An asparagine on a helix, flanked by leucines and charged side chains, marks this site on a HEPN domain-containing protein from Sulfolobaceae. The binder is a nanobody. All structures and outcomes here are computed, so every effect on binding is an estimate that no experiment has checked.

Target sequence: MRKFEVLLKEANDDLERGNLNKAVSALYFAVRKRLECILLILRYEVPRRDDKLANVLKYLGYSEESKIFIELYELRKKADYSEELISKEEAKKALEYATRILKILEKLEERVK

Starting nanobody: QVQLVETGGGLVQAGGSLRLSCATSGFAVEYYPAGWYRQAPGKERELVASIDSDGITKYADSVKGRFTISRDNAKNTISLEMNSLKPDDTAVYYCNIDLVYSSSATNWGQGTQVTVSS

Predicted structure:
């Protein structure tokens, strides 16, 4: 099982247990890991900064997914670093955002293989 | 382990009602879009009703006003209330969910048979 798939299963387990901060963090890193793998297939450098990763999505033609990647990153920062807790509404948004990005990354990976 | 089990089918007269239930386990049902599908003999499986994580519902034109999809997060169930049933509603009914980390097309259960007699 690929690393991003393991992280998605961990996110699902955390959602089921009500561990919303952990779930949002796992969702973000699942998306990031899958994007990094695709960039390696394309022989692109993998940017360290998330705003630069979002720009790669834009350059690949996914401007809306670039915007929601930034929103997912902000949710991950809240989950990991803020004193405020992730709400159920925020966890639902994070899952929606991750799902949209992962679906276009699945299609992109099929095209470049 | 993700599981979806459909129940509540049966034989009913035209104009009657049935309530289908989808018992779910292995995922937090409130976070995932879900749907009810049906397949009549010799036909392709079709979406009947869907409900997203915000509770927004959509219906096939052939069932609008007659069918209602709902989700009970406390019981981990997705339900389909079917009213004013017609013989054309005869099919095996399936529930499914959009799990991005698994092949969602492979999470089909055995379904539940609905047969509507004239």
């Amino acid at each position: 099982m690929r690393k991003f798939e393991v992280l998605l299963k961990e996110a699902n387990d955390d959602l089921e247990r009500g561990n919303l901060n952990k779930a949002v963090s796992a969702l973000y890193f699942a998306v990031r890991k899958r994007l990094e793998c695709i960039l390696l297939i394309l022989r692109y450098e993998v940017p360290r900064r998330d705003d630069k990763l979002a720009n790669v999505l834009k350059y690949l033609g996914y401007s809306e997914e670039s915007k929601i990647f930034i929103e997912l990153y902000e949710l991950r920062k809240k989950a990991d670093y803020s004193e405020e807790l992730i709400s159920k509404e925020e966890a639902k948004k994070a899952l929606e955002y991750a799902t949209r990005i992962l679906k276009i990354l699945e299609k992109l990976e099929e095209r470049v293989k | 382990q993700v599981q979806l089990v459909e129940t509540g089918g049966g034989l009913v007269q035209a104009g009657g009602s049935l309530r289908l239930s989808c018992a779910t386990s292995g995922f937090a049902v409130e976070y995932y879009p879900a749907g009810w599908y049906r397949q009549a003999p010799g036909k392709e499986r079709e979406l009947v009703a869907s409900i997203d994580s915000d509770g927004i519902t959509k219906y096939a034109d052939s069932v609008k006003g007659r069918f209602t999809i709902s989700r009970d997060n406390a019981k981990n169930t997705i339900s389909l209330e079917m009213n004013s049933l017609k013989p054309d509603d005869t099919a095996v009914y399936y529930c499914n969910i959009d799990l991005v980390y698994s092949s969602s097309a492979t999470n089909w259960g055995q379904g539940t048979q609905v047969t509507v007699s004239s």

Numbering runs sequentially along each chain, without an antibody scheme. The asparagine is target N12, which hydrogen bonds with the nanobody's G26 backbone, Y32 and Y101. Nanobody Y31 and V100 cover nonpolar patches, while its E30 and D98 pair with target lysines. Each round edits the baseline, the best design so far.

The first round, Y101F in CDR3, is superior to the start by the score and becomes the baseline. The tyrosine packs against target L8, K9 and N12 and hydrogen bonds to N12. Phenylalanine gives up that bond and the K9 contact but stays against L8 and N12, which suggests that the ring matters more than its hydroxyl.

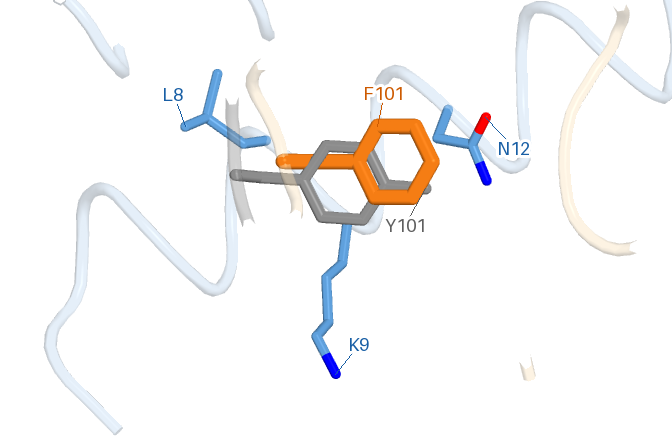
Y101F beside target L8, K9 and N12, with the old side chain gray, the new one orange and target residues blue. Here and below, any dashes link polar atoms that lie close in one sampled model; the description keeps to bonds found in a majority of the models.

G26N+D98N+V100T+F101G is far inferior by the score, and the baseline stands. The variant has no reliable pose. It loses the charge that pairs with target K103 and the ring on target L8 and N12, puts a hydroxyl into the contact with target T99 and L102, and replaces the glycine bonded to N12. Any of these could be responsible.

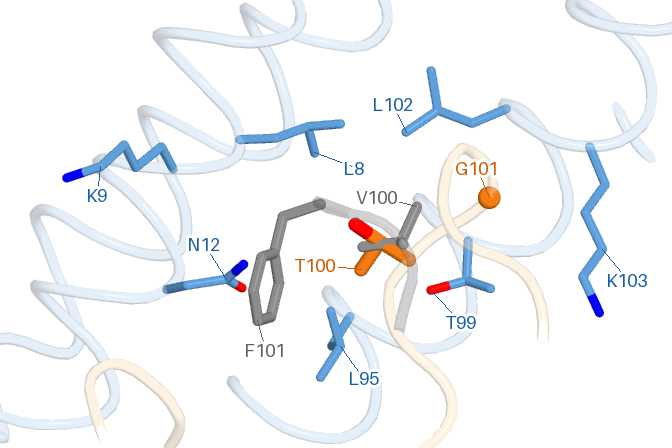
V100T and F101G near target L8, K9, N12, L95, T99, L102 and K103.

Next comes A28L in CDR1, which is superior by the score and is carried forward. Both side chains rest on target E16, and the longer leucine plausibly covers more of the glutamate's nonpolar stem. Elsewhere, nanobody E30 gains packing against target K88 and F101 reaches target K9, while nanobody S53 slips off target K92. Some of the benefit may come from this resettling.

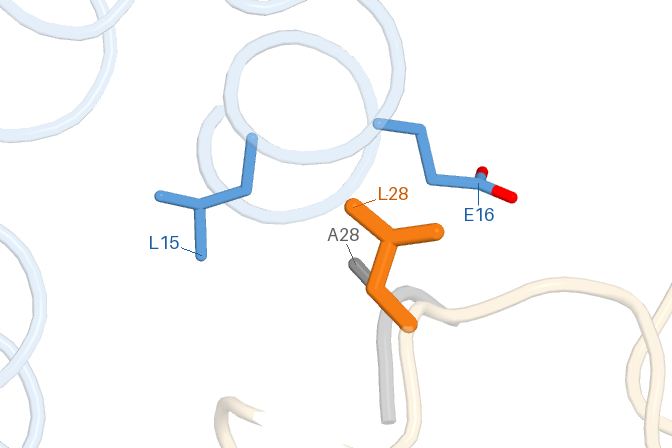
A28L beside target L15 and E16.

With P33E in CDR1, the design is about level by the score, so the baseline keeps its proline. Neither residue makes a lasting contact with the target, which fits the lack of effect.

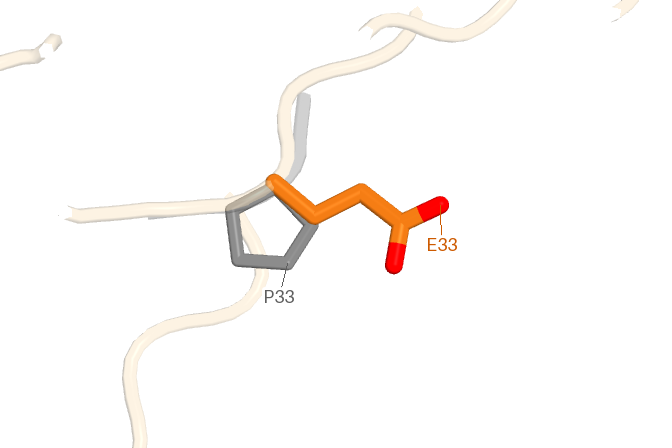
P33E, with no target residue close enough to be drawn.

The following round tries E30W+Y31V+Y32M+V100Y, and it is far inferior by the score. No dependable pose emerges, and the edits are dropped. In the baseline, E30 forms salt bridges with target K88 and K92, Y31 spreads over target L15, K88, A91, K92 and L95, and Y32 bonds to target N12. The replacements remove that charge and both tyrosine rings, and may crowd the place where V100 meets target L8, T99 and L102. Their separate costs are unknown.

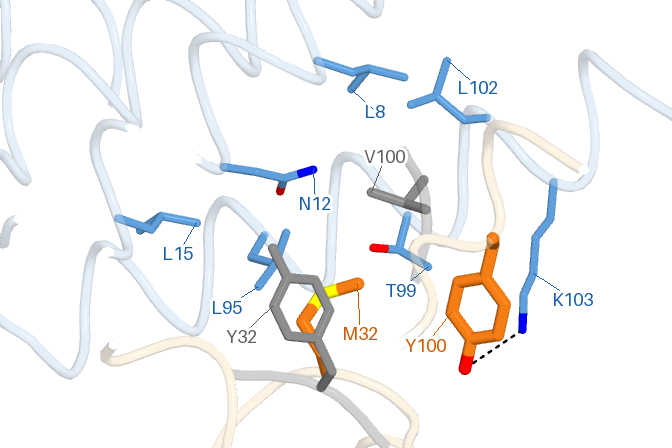
V100Y and Y32M near target L8, N12, L15, L95, T99, L102 and K103.

G26S+L28M+Y31G+D98S also proves far inferior by the score and is set aside. The model cannot place it with confidence. Stripping the broad Y31 contact and the D98 salt bridge to target K103 are plausible causes, but the residues facing target N12 and E16 change too.

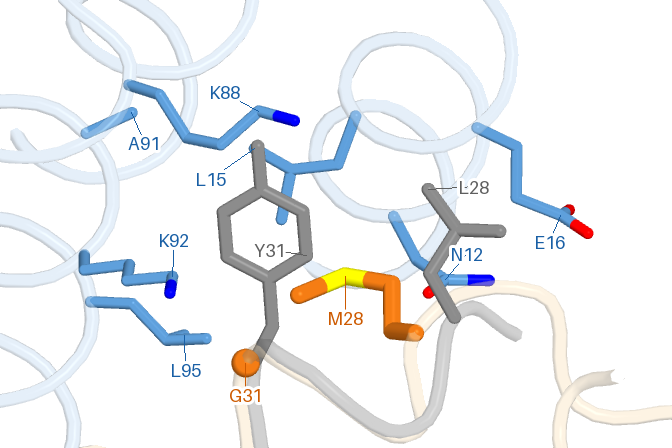
Y31G and L28M laid onto the earlier design's pose, near target N12, L15, E16, K88, A91, K92 and L95.

G55D in CDR2 leaves the design essentially unchanged by the score and is not kept. Neither glycine nor aspartate engages the target steadily, so the added charge has no evident partner.

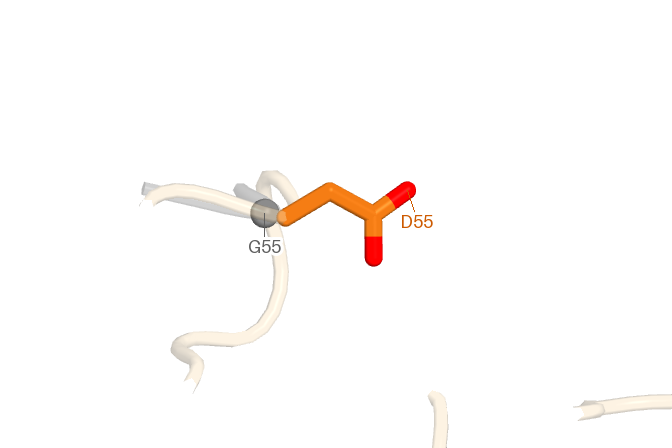
G55D, with no target residue near enough to appear.

The combination Y31F+A34S+S102A+T106D is superior by the score, and all four edits enter the baseline. Only position 31 is in steady contact. Its new phenylalanine stays on target L15, K88 and K92 but lets go of A91 and L95. A plain ring may suit a surface of leucine and lysine stems, although the contacts do not explain the gain, and the other edits could act indirectly.

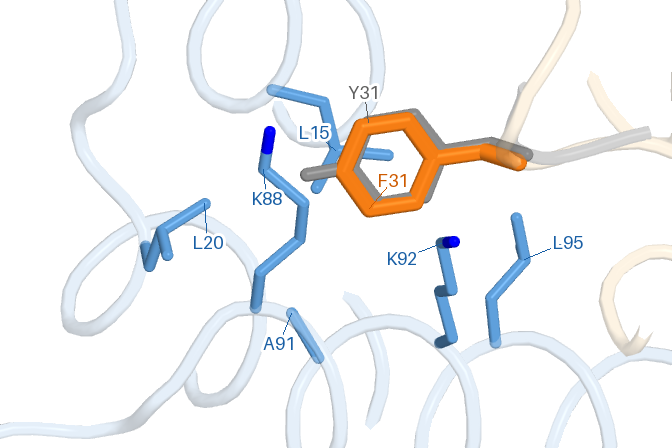
Y31F among target L15, L20, K88, A91, K92 and L95.

For P33E+D54S+I56T+S104E, the result is superior by the score, making this the new baseline. None of the new side chains holds a steady target contact. In CDR2, D54 lies close to target E89, so serine may relieve a repulsion between like charges. That edit is not tested alone, however, and P33E, neutral by itself earlier, may simply be along for the ride.

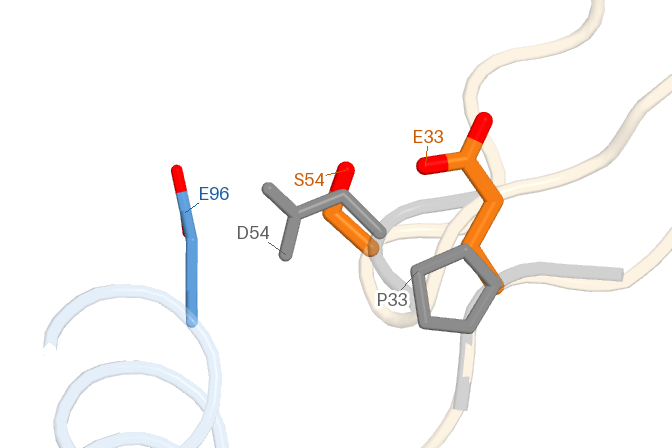
D54S and P33E, shown with target E96.

F31I+Y32F+S53L+D98V comes out far inferior by the score and is discarded. It yields no trustworthy pose. In the baseline, F31 covers target L15, K88, K92 and once again A91, and S53 is back against target K92. The edits reshape both contacts and remove the groups that bond to target N12 and K103. Added hydrophobicity seems a poor substitute for those polar pairings, though no single edit can be blamed.

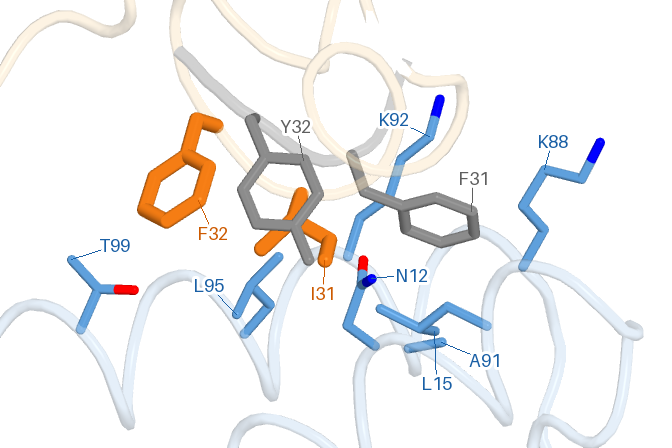
F31I and Y32F laid onto the earlier design's pose, near target N12, L15, K88, A91, K92, L95 and T99.

On its own, F101T is far inferior by the score, so phenylalanine stays. The ring spans target L8, K9 and N12, whereas threonine reaches only L8. A short, branched side chain apparently leaves too much of this helix face uncovered.

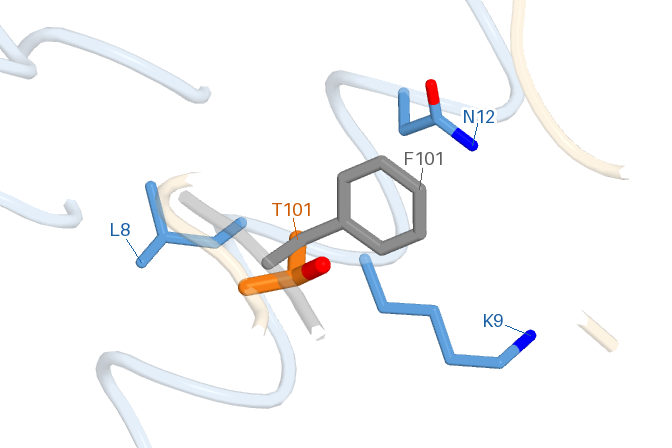
F101T beside target L8, K9 and N12.

F101L, too, is far inferior by the score and is not adopted. Leucine touches the same target residues as phenylalanine, L8, K9 and N12, so the list of contacts does not account for the drop. Taken with the tyrosine and threonine results, it suggests that this spot favors a broad, flat aromatic face over an aliphatic one.

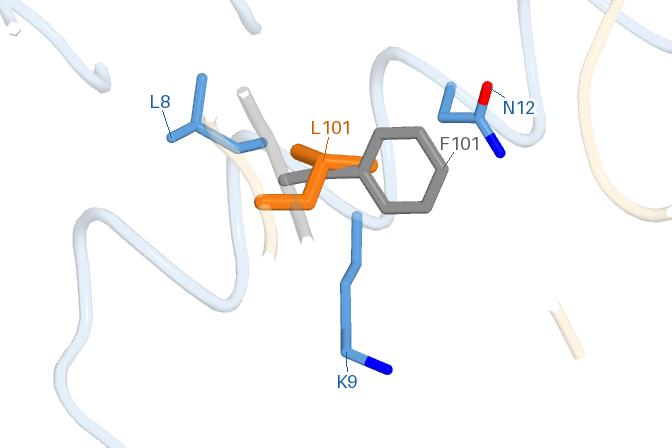
F101L against target L8, K9 and N12.

By the score, S53Q in CDR2 is inferior, and the baseline retains serine. The serine sits against target K92, while glutamine only grazes target K92 and E96. The longer, more flexible side chain seems to find no firm partner in exchange for the compact contact.

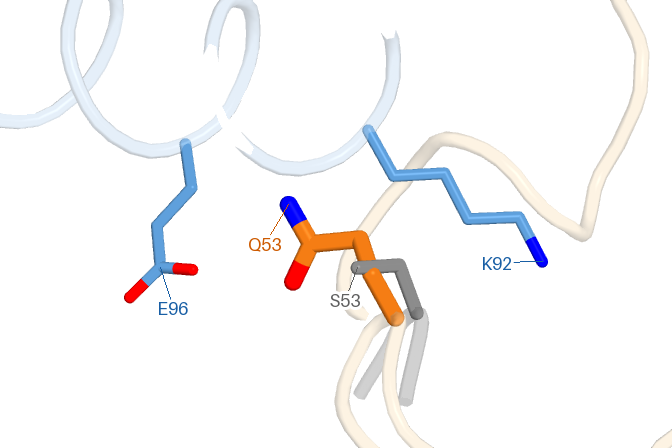
S53Q near target K92 and E96.

The round with L28F+S53G+D98E+F101N is far inferior by the score, and none of it is kept. Its placement on the target is uncertain. Losing the ring at 101 fits the single-edit results there. But the variant also enlarges the residue on target E16, removes the side chain on target K92 and lengthens the acid facing target K103, so it cannot show whether glutamate would serve at 98.

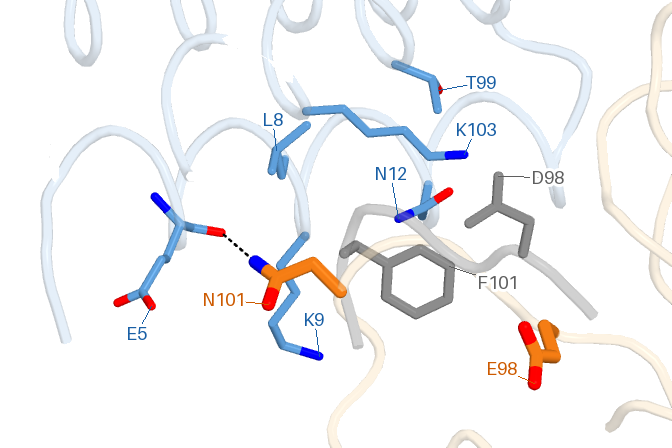
F101N and D98E near target E5, L8, K9, N12, T99 and K103.

F27H in CDR1 is far inferior by the score, leaving the baseline as it is. Either residue hydrogen bonds to target E16 through the backbone, but the surrounding contacts shift. Nanobody S25 gains a bond to E16, F31 meets target L20 and Y32 meets target L15. Meanwhile G26 loses its bond to target N12, F31 leaves target K88 and S53 leaves target K92. The phenylalanine probably supports the loop's shape in a way the smaller, more polar histidine cannot.

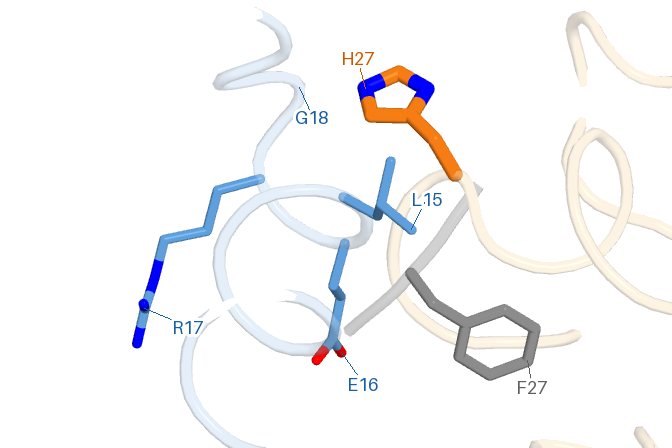
F27H with the old binder laid onto the new pose, near target L15, E16, R17 and G18.

G26Y scores as far inferior and is likewise left out. The glycine's backbone bonds to target N12, and with tyrosine there is no convincing pose. Glycine may allow a close approach or a backbone turn that other residues resist. That would also fit the earlier asparagine and serine variants, though both carry other edits.

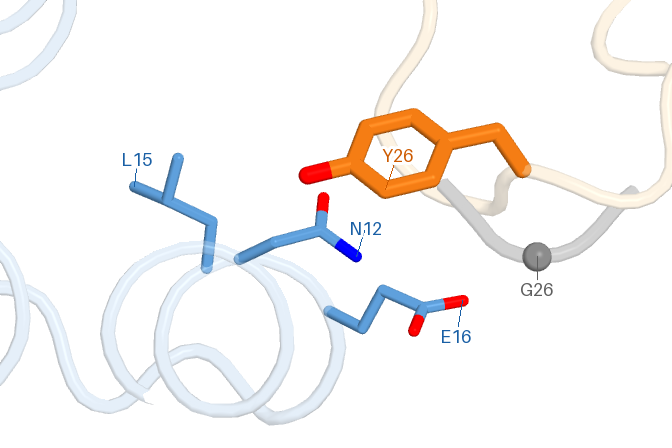
G26Y laid onto the earlier design's pose, near target N12, L15 and E16.

The best design overall carries A28L+Y31F+P33E+A34S+D54S+I56T+Y101F+S102A+S104E+T106D. It is far superior to the start by the score, and its interface is predicted with confidence.

Final nanobody: QVQLVETGGGLVQAGGSLRLSCATSGFLVEFYESGWYRQAPGKERELVASIDSSGTTKYADSVKGRFTISRDNAKNTISLEMNSLKPDDTAVYYCNIDLVFASEADNWGQGTQVTVSS

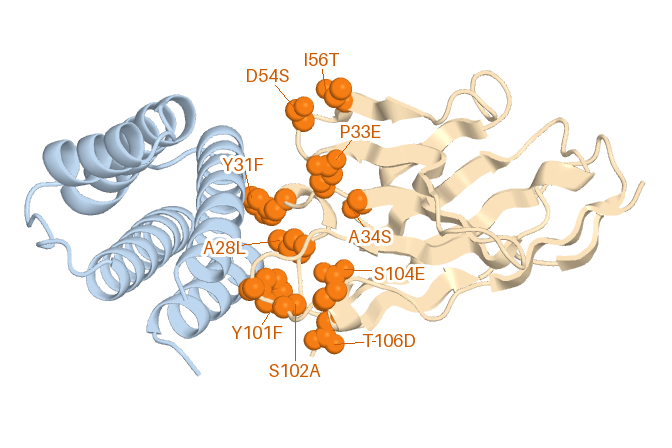
The whole final complex, with the target pale blue, the nanobody pale orange and side chains that differ from the start as orange spheres.

The predictions favor a binder that surrounds target N12, with a backbone bond from G26, a hydrogen bond from Y32 and an aromatic ring at 101 that also covers target L8 and K9. Phenylalanine is the best residue tried there. Single edits also support phenylalanine at nanobody position 27, leucine at 28 against target E16, and a small serine at 53 against target K92.

The rest of the modeled interface uses a ring at nanobody position 31 over target L15, A91 and the stems of K88 and K92, and a compact nonpolar V100 on target L8, T99 and L102. The acids E30 and D98 pair with target K88 and K92, and with K103, respectively. These positions change only in combined edits, so their individual importance is less certain. The predictions argue against bulk at 26, histidine at 27, glutamine at 53, nonaromatic residues at 101 and replacing several contact residues at once. More tentatively, they favor keeping acidic side chains away from target E89.